Scientist: The target is a GGDEF domain-containing protein: MRTDDPQAEPLHIVDRTTGLFNDRFVRPVLEDELARAHRYQRNLGVLLIEANGSMPVDEALKTMAAALASTVRDVDTPGVLGRTPPQLLAILPDTDVAGTAHAANRVLAAVNESLKPQGASAAVGLVCIRPGQRVRAGAVIESASRSLRSGRPEMMGKPA

The starting minibinder, our first parent, is: MSEEERIKRRLIKKIFKYARPFMRRHEELASRELMNYPIEDLRDNVEAVKKAHEEIEELMRRR

Backbone model:
């Protein structure tokens, strides 16, 4: 949201530390990807990655962002969902539940290998959205959060 | 095209110069959002993307 408030932070679409889409803009991006997936009747995978530990937030986000970027495809979209705690989101077009789980395992392994020297670790949540029902970004993020806490994959939507 | 719009379009081009592939996929959406930003914020976005790109590239090389 833009504002003329003299106390307002500058408007950004990217997280200054990582250069990934920030929390404000990654949500509209996720809405756009959900609309595309429904429109073209493709599955969409979404990962939520959260750092654990006492590592400074900027270092955690940079470390995770580099690991994530080295793992995802060019068509995938990484973003920063939160800074307290450090959270990244990855949007994976044309990805079914098996593909989403595979990506989650690869991302988690890469992120944890990078966090290990700092004495930190991460967890991952995942949701696969089937395209036969339109779903909204907020519900997807909530589902991915449940997956993160439970350690179990989530499914949303209905078959094509 | 106004002088303000011309300046903004130049700054937005600079942002995408340093964009990773993921920003190009969302270029239309991102450009519409960025055109609503004040020029000083766009300049800050240019610097942020440039700096972050360089730092992430360095971290990726060390892996």
């Amino acid at each position: 949201m833009r504002t003329d408030d003299p106390q307002a932070e500058p408007l950004h679409i990217v997280d200054r530390t990582t250069g990934l889409f920030n929390d404000r803009f990654v949500r509209p991006v996720l809405e756009d990807e959900l609309a595309r997936a429904h429109r073209y009747q493709r599955n969409l995978g979404v990962l939520l990655i959260e750092a654990n530990g006492s590592m400074p937030v900027d270092e955690a986000l940079k470390t995770m962002a580099a690991a994530l970027a080295s793992t995802v495809r060019d068509v995938d979209t990484p973003g920063v969902l939160g800074r307290t705690p450090p959270q990244l989101l990855a949007i994976l077009p044309d990805t079914d539940v098996a593909g989403t789980a595979h990506a989650a395992n690869r991302v988690l392994a890469a992120v944890n290998e990078s966090l290990k020297p700092q004495g930190a670790s991460a967890a991952v949540g995942l949701v696969c959205i089937r395209p036969g029902q339109r779903v909204r970004a907020g519900a997807v993020i909530e589902s991915a959060s449940r997956s993160l806490r439970s350690g179990r994959p989530e499914m949303m939507g209905k078959p094509a | 095209m106004s002088e303000e719009e011309r300046i903004k379009r130049r700054l937005i081009k600079k942002i995408f110069k340093y964009a990773r592939p993921f920003m190009r996929r969302h270029e239309e959406l991102a450009s519409r959002e960025l055109m609503n930003y004040p020029i000083e914020d766009l300049r800050d976005n240019v610097e942020a993307v440039k700096k972050a790109h360089e730092e992430i590239e360095e971290l990726m090389r060390r892996r």

What is the site like?

Colleague: It spans the target's P10–F21 loop, a helix bearing F25 and V29, and another running through K62–S70. The structures and binding changes are all computational predictions, not measurements.

Scientist: Binder L29 lies against target F25, V29 and D32. How does the L29V mutant fare against the parent?

Colleague: It is predicted to fare far worse. Valine only grazes target F25 and D32, so it is probably too short.

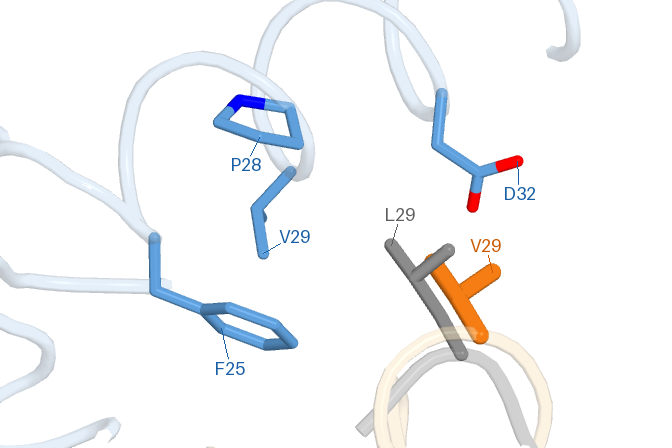
L29V beside target F25, P28, V29 and D32, with the old side chain gray, the new orange and the target's blue. In every panel, a dashed line is a polar contact in that particular model; only those that persist from model to model count as bonds in the text.

Scientist: Binder D44 forms a salt bridge with target R16. How does D44V affect the favourability of binding?

Colleague: Computed favourability hardly moves, so the parent stays. Valine meets target P10, perhaps offsetting the lost bridge.

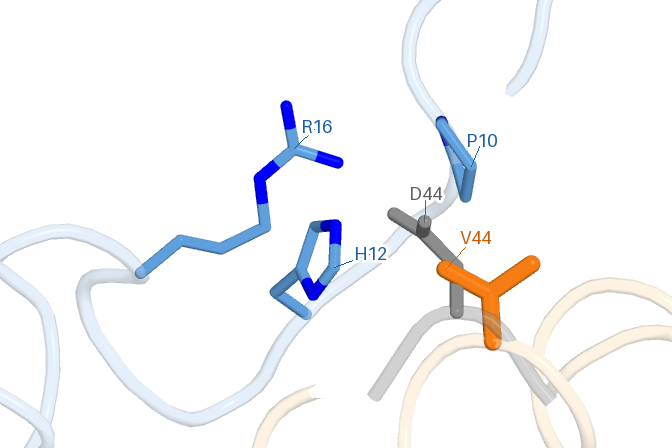
D44V with target P10, H12 and R16.

Scientist: Binder N45 hydrogen-bonds to the backbone of target L11 and I13. Briefly: N45K and binding?

Colleague: It impairs predicted binding. Lysine merely brushes target V14. Unlike asparagine's amide, it cannot both donate and accept hydrogen bonds, which likely matters here.

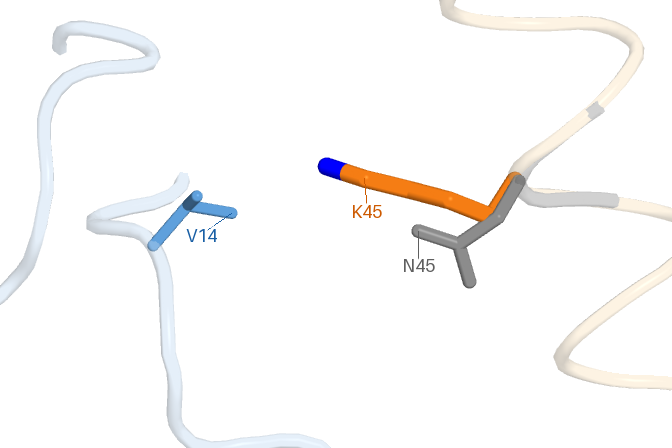
N45K near target V14, with the old binder laid onto the new pose.

Scientist: Binder A48 touches target R16. Does A48K favour binding or disfavour it?

Colleague: It disfavours it in the model. Lysine still touches R16, possibly bringing like charges too close, and contacts elsewhere with target F21 and V14 go.

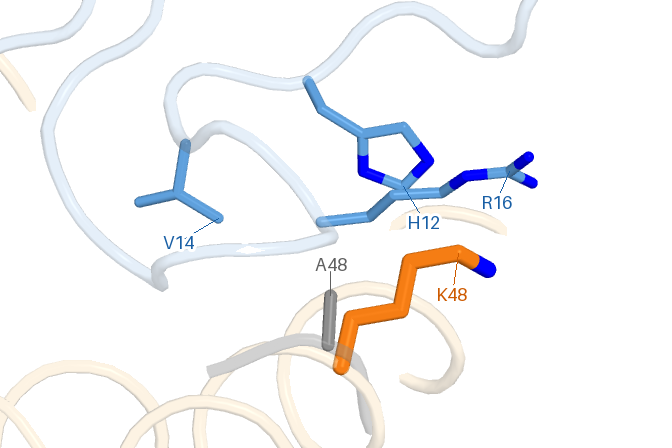
A48K with target H12, V14 and R16.

Scientist: Binder I56, in helix 3, rests against target K62 and A66. What would I56V do to engagement?

Colleague: Stronger engagement is predicted, and this mutant becomes the parent. Valine has no steady target contact here, and binder R25 shifts a hydrogen bond from target R36 to V75. The contacts don't readily explain the gain.

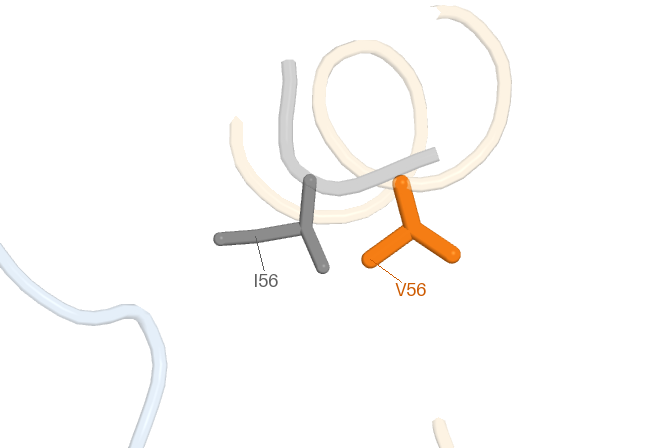
I56V, with the old binder laid onto the new pose and no target residue near enough to draw.

Scientist: Binder Y37, in a loop, covers target L11, H12 and I13, hydrogen-bonding to target R24 and the H12 backbone. How does Y37F fare?

Colleague: Worse, by prediction. The ring still covers L11 through I13, but both hydrogen bonds vanish, suggesting the hydroxyl matters.

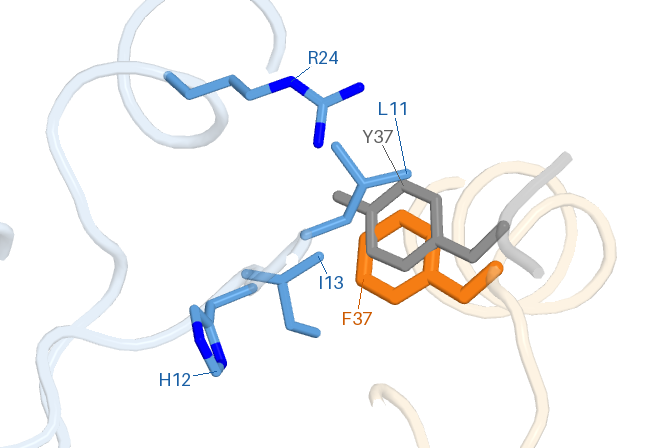
Y37F with target L11, H12, I13 and R24.

Scientist: In this parent, binder D44 touches target P10. How does D44P affect favourability?

Colleague: Computed favourability falls sharply. Proline just skims target L11, and binder H26 loses its hydrogen bond to target E33. Lacking a backbone NH, proline may distort helix 3.

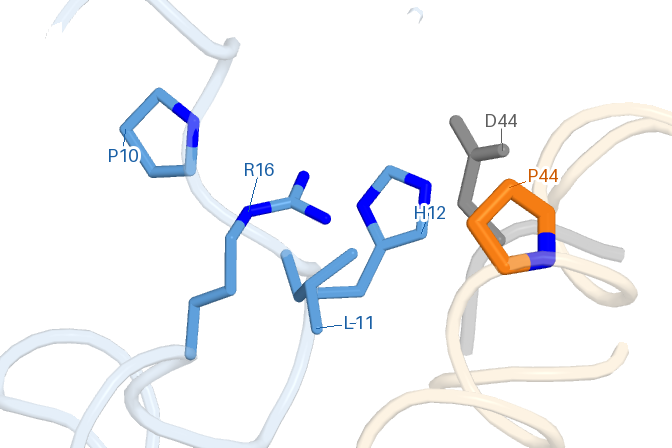
D44P with target P10, L11, H12 and R16.

Scientist: Binder A52 only grazes target G19. A52L and binding?

Colleague: It impairs modelled binding, although leucine reaches target G19 and L20. The added contacts don't explain that, but crowding is possible.

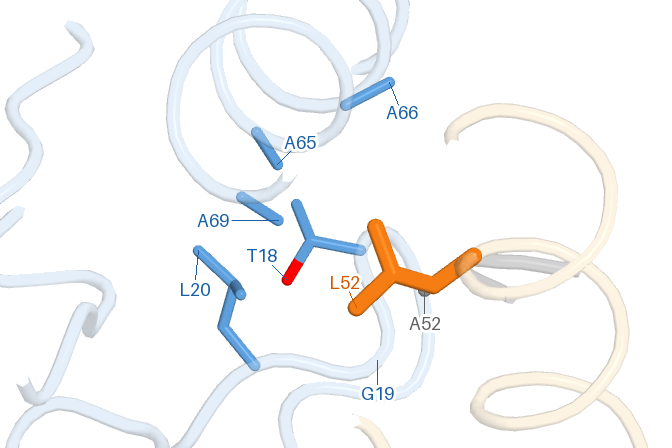
A52L near target T18, G19 and L20, with the old binder laid onto the new pose.

Scientist: Binder E40 has no lasting target contact. Does E40D favour binding or disfavour it?

Colleague: Neither, the model suggests, so the parent stays. Aspartate scarcely reaches target M1 and R2, and the position seems peripheral.

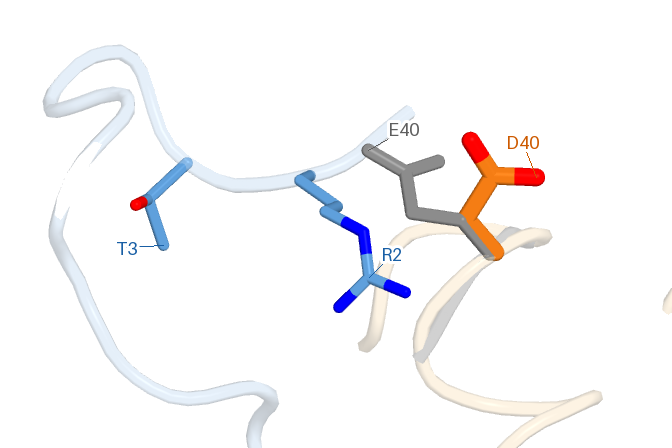
E40D with target R2 and T3.

Scientist: Back to binder Y37, lying across target L11, H12, I13 and R24. What would Y37R do to engagement?

Colleague: Expect much weaker engagement. Arginine keeps only H12, and binder D41 loses its hold on target P10 and L11. A flexible, charged chain apparently cannot replace the ring.

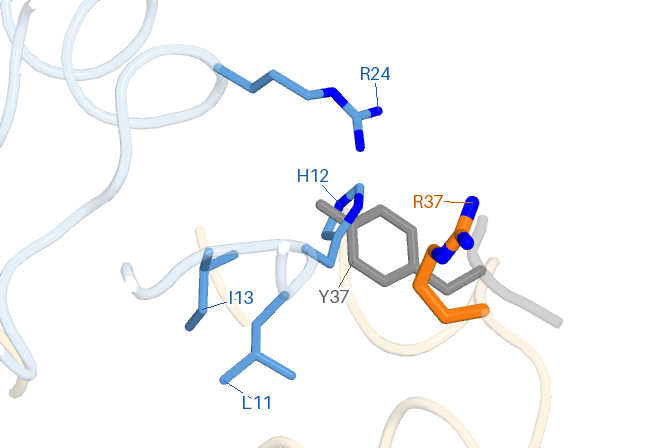
Y37R with target L11, H12, I13 and R24.

Scientist: And how does Y37L fare, replacing that same tyrosine?

Colleague: Far worse in the prediction. Leucine touches only target L11, and binder D41 loses its hydrogen bond there. Hydrophobicity alone seems insufficient.

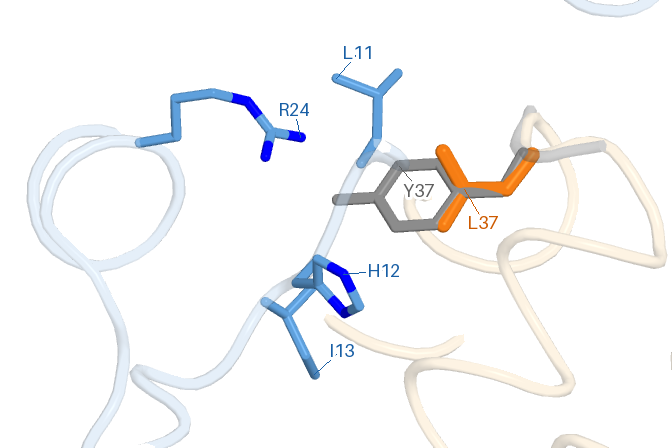
Y37L with target L11, H12, I13 and R24.

Scientist: Binder N45 still bonds to the backbone of target L11 and I13. How does N45L affect favourability?

Colleague: Predicted favourability drops steeply. Leucine finds no steady contact, and binder Y37 and D41 lose some of theirs. Its size resembles asparagine's, so the missing amide is the likely cause.

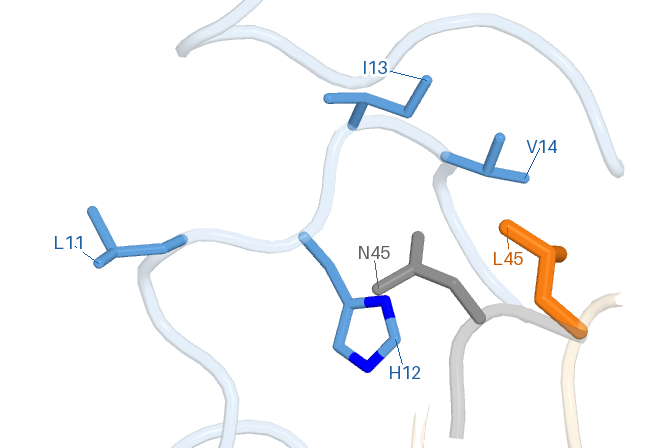
N45L with target L11, H12, I13 and V14.

Scientist: Binder L34, in helix 2, leans on target I13. L34F and binding?

Colleague: It impairs computed binding. Phenylalanine touches the same residue, so the contacts leave this unexplained.

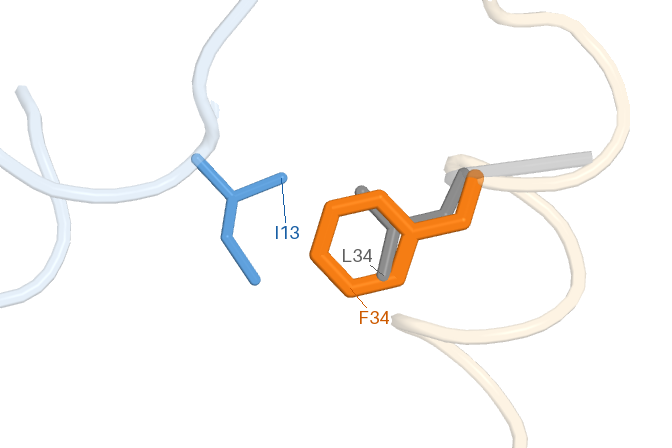
L34F with target I13.

Scientist: Binder L29 still meets target F25, V29 and D32. Does L29F favour binding or disfavour it?

Colleague: It is predicted to disfavour it. The ring adds target P28, but binder H26, E33 and Y37 lose polar interactions. Its bulk may displace them.

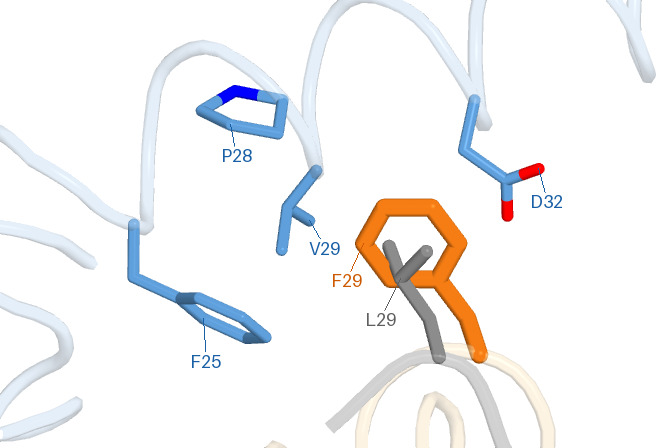
L29F with target F25, P28, V29 and D32.

Scientist: Binder R20, in a loop, brushes target T18, G19, L20 and A69. What would R20F do to engagement?

Colleague: Stronger engagement is expected, making this the parent, with I56V retained. Phenylalanine settles against target G19 and L20, a nonpolar patch that probably suits a ring better than a charge. Nearby, binder F16 gains target F21, while binder F22 leaves it for target A69 and V72.

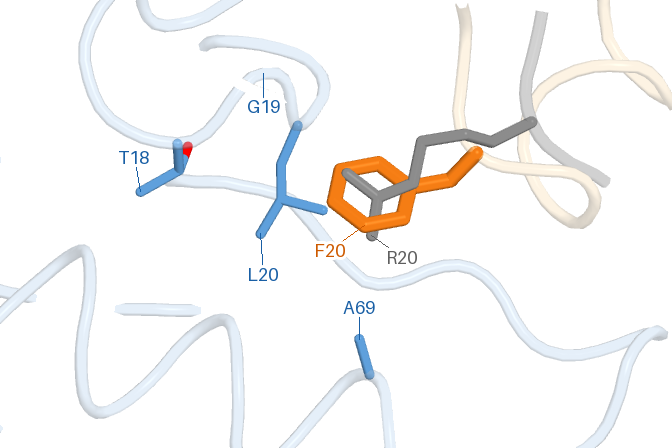
R20F with target T18, G19, L20 and A69.

Scientist: Binder L59 sits against target K62 and A66. How does L59S fare?

Colleague: Far worse, the model says. Serine makes no stable contact, and binder M60 loses target A69. This end of helix 3 likely needs nonpolar bulk.

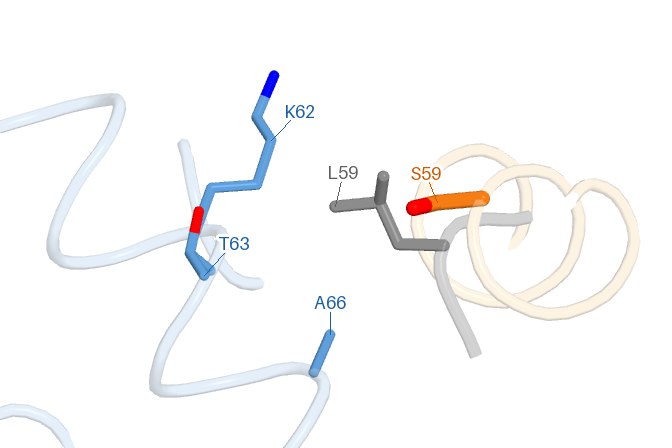
L59S with target K62, T63 and A66.

Scientist: Binder R62 makes no consistent target contact. How does R62L affect favourability?

Colleague: Computed favourability is about unchanged, and the edit is not kept. Leucine also stays off the target, which probably explains why.

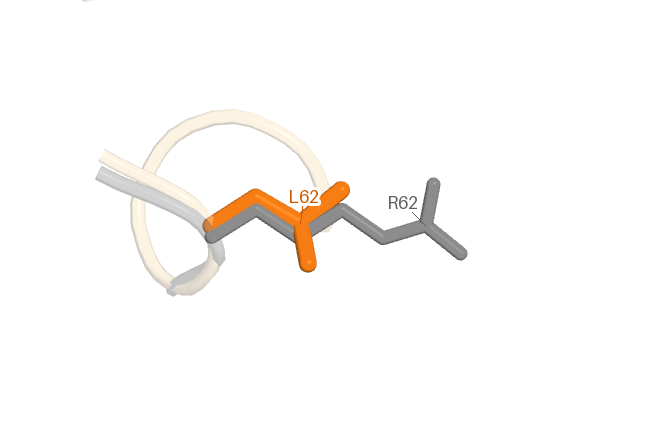
R62L, with no target residue near enough to draw.

Scientist: Which design is best overall?

Colleague: The one carrying I56V and R20F, which has a confidently modelled interface and is predicted to bind far better than the start: MSEEERIKRRLIKKIFKYAFPFMRRHEELASRELMNYPIEDLRDNVEAVKKAHEEVEELMRRR

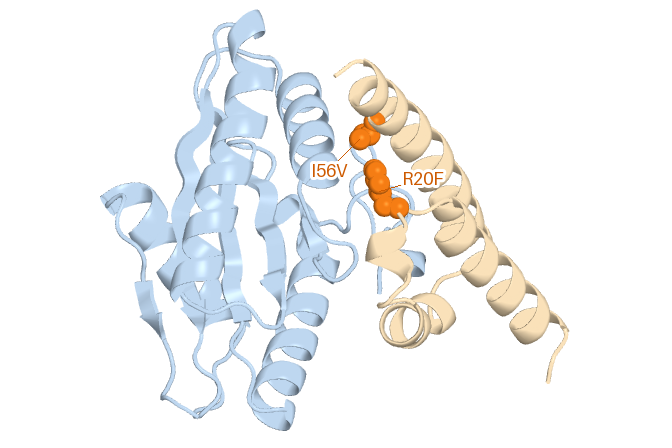
The final complex, with the target pale blue, the binder pale orange and the R20F and I56V side chains as orange spheres.

Scientist: So what does this target want from a binder?

Colleague: Along target L11–I13, the predictions favour backbone hydrogen bonds from binder Y37, D41 and N45, with both ring and hydroxyl at 37 and an amide at 45. They also favour fitted nonpolar side chains: binder F20 against target G19 and L20, binder L29 against target F25 and V29, and binder L59 against target K62 and A66. Valine is preferred to isoleucine at binder 56, where it touches target T18 and A66 in the final model.

Binder positions 40, 44 and 62 appear to allow some change. The predictions argue against proline at 44, lysine at 48 beside target R16, extra bulk at 29, 34 or 52, and trimming the leucines at 29 or 59.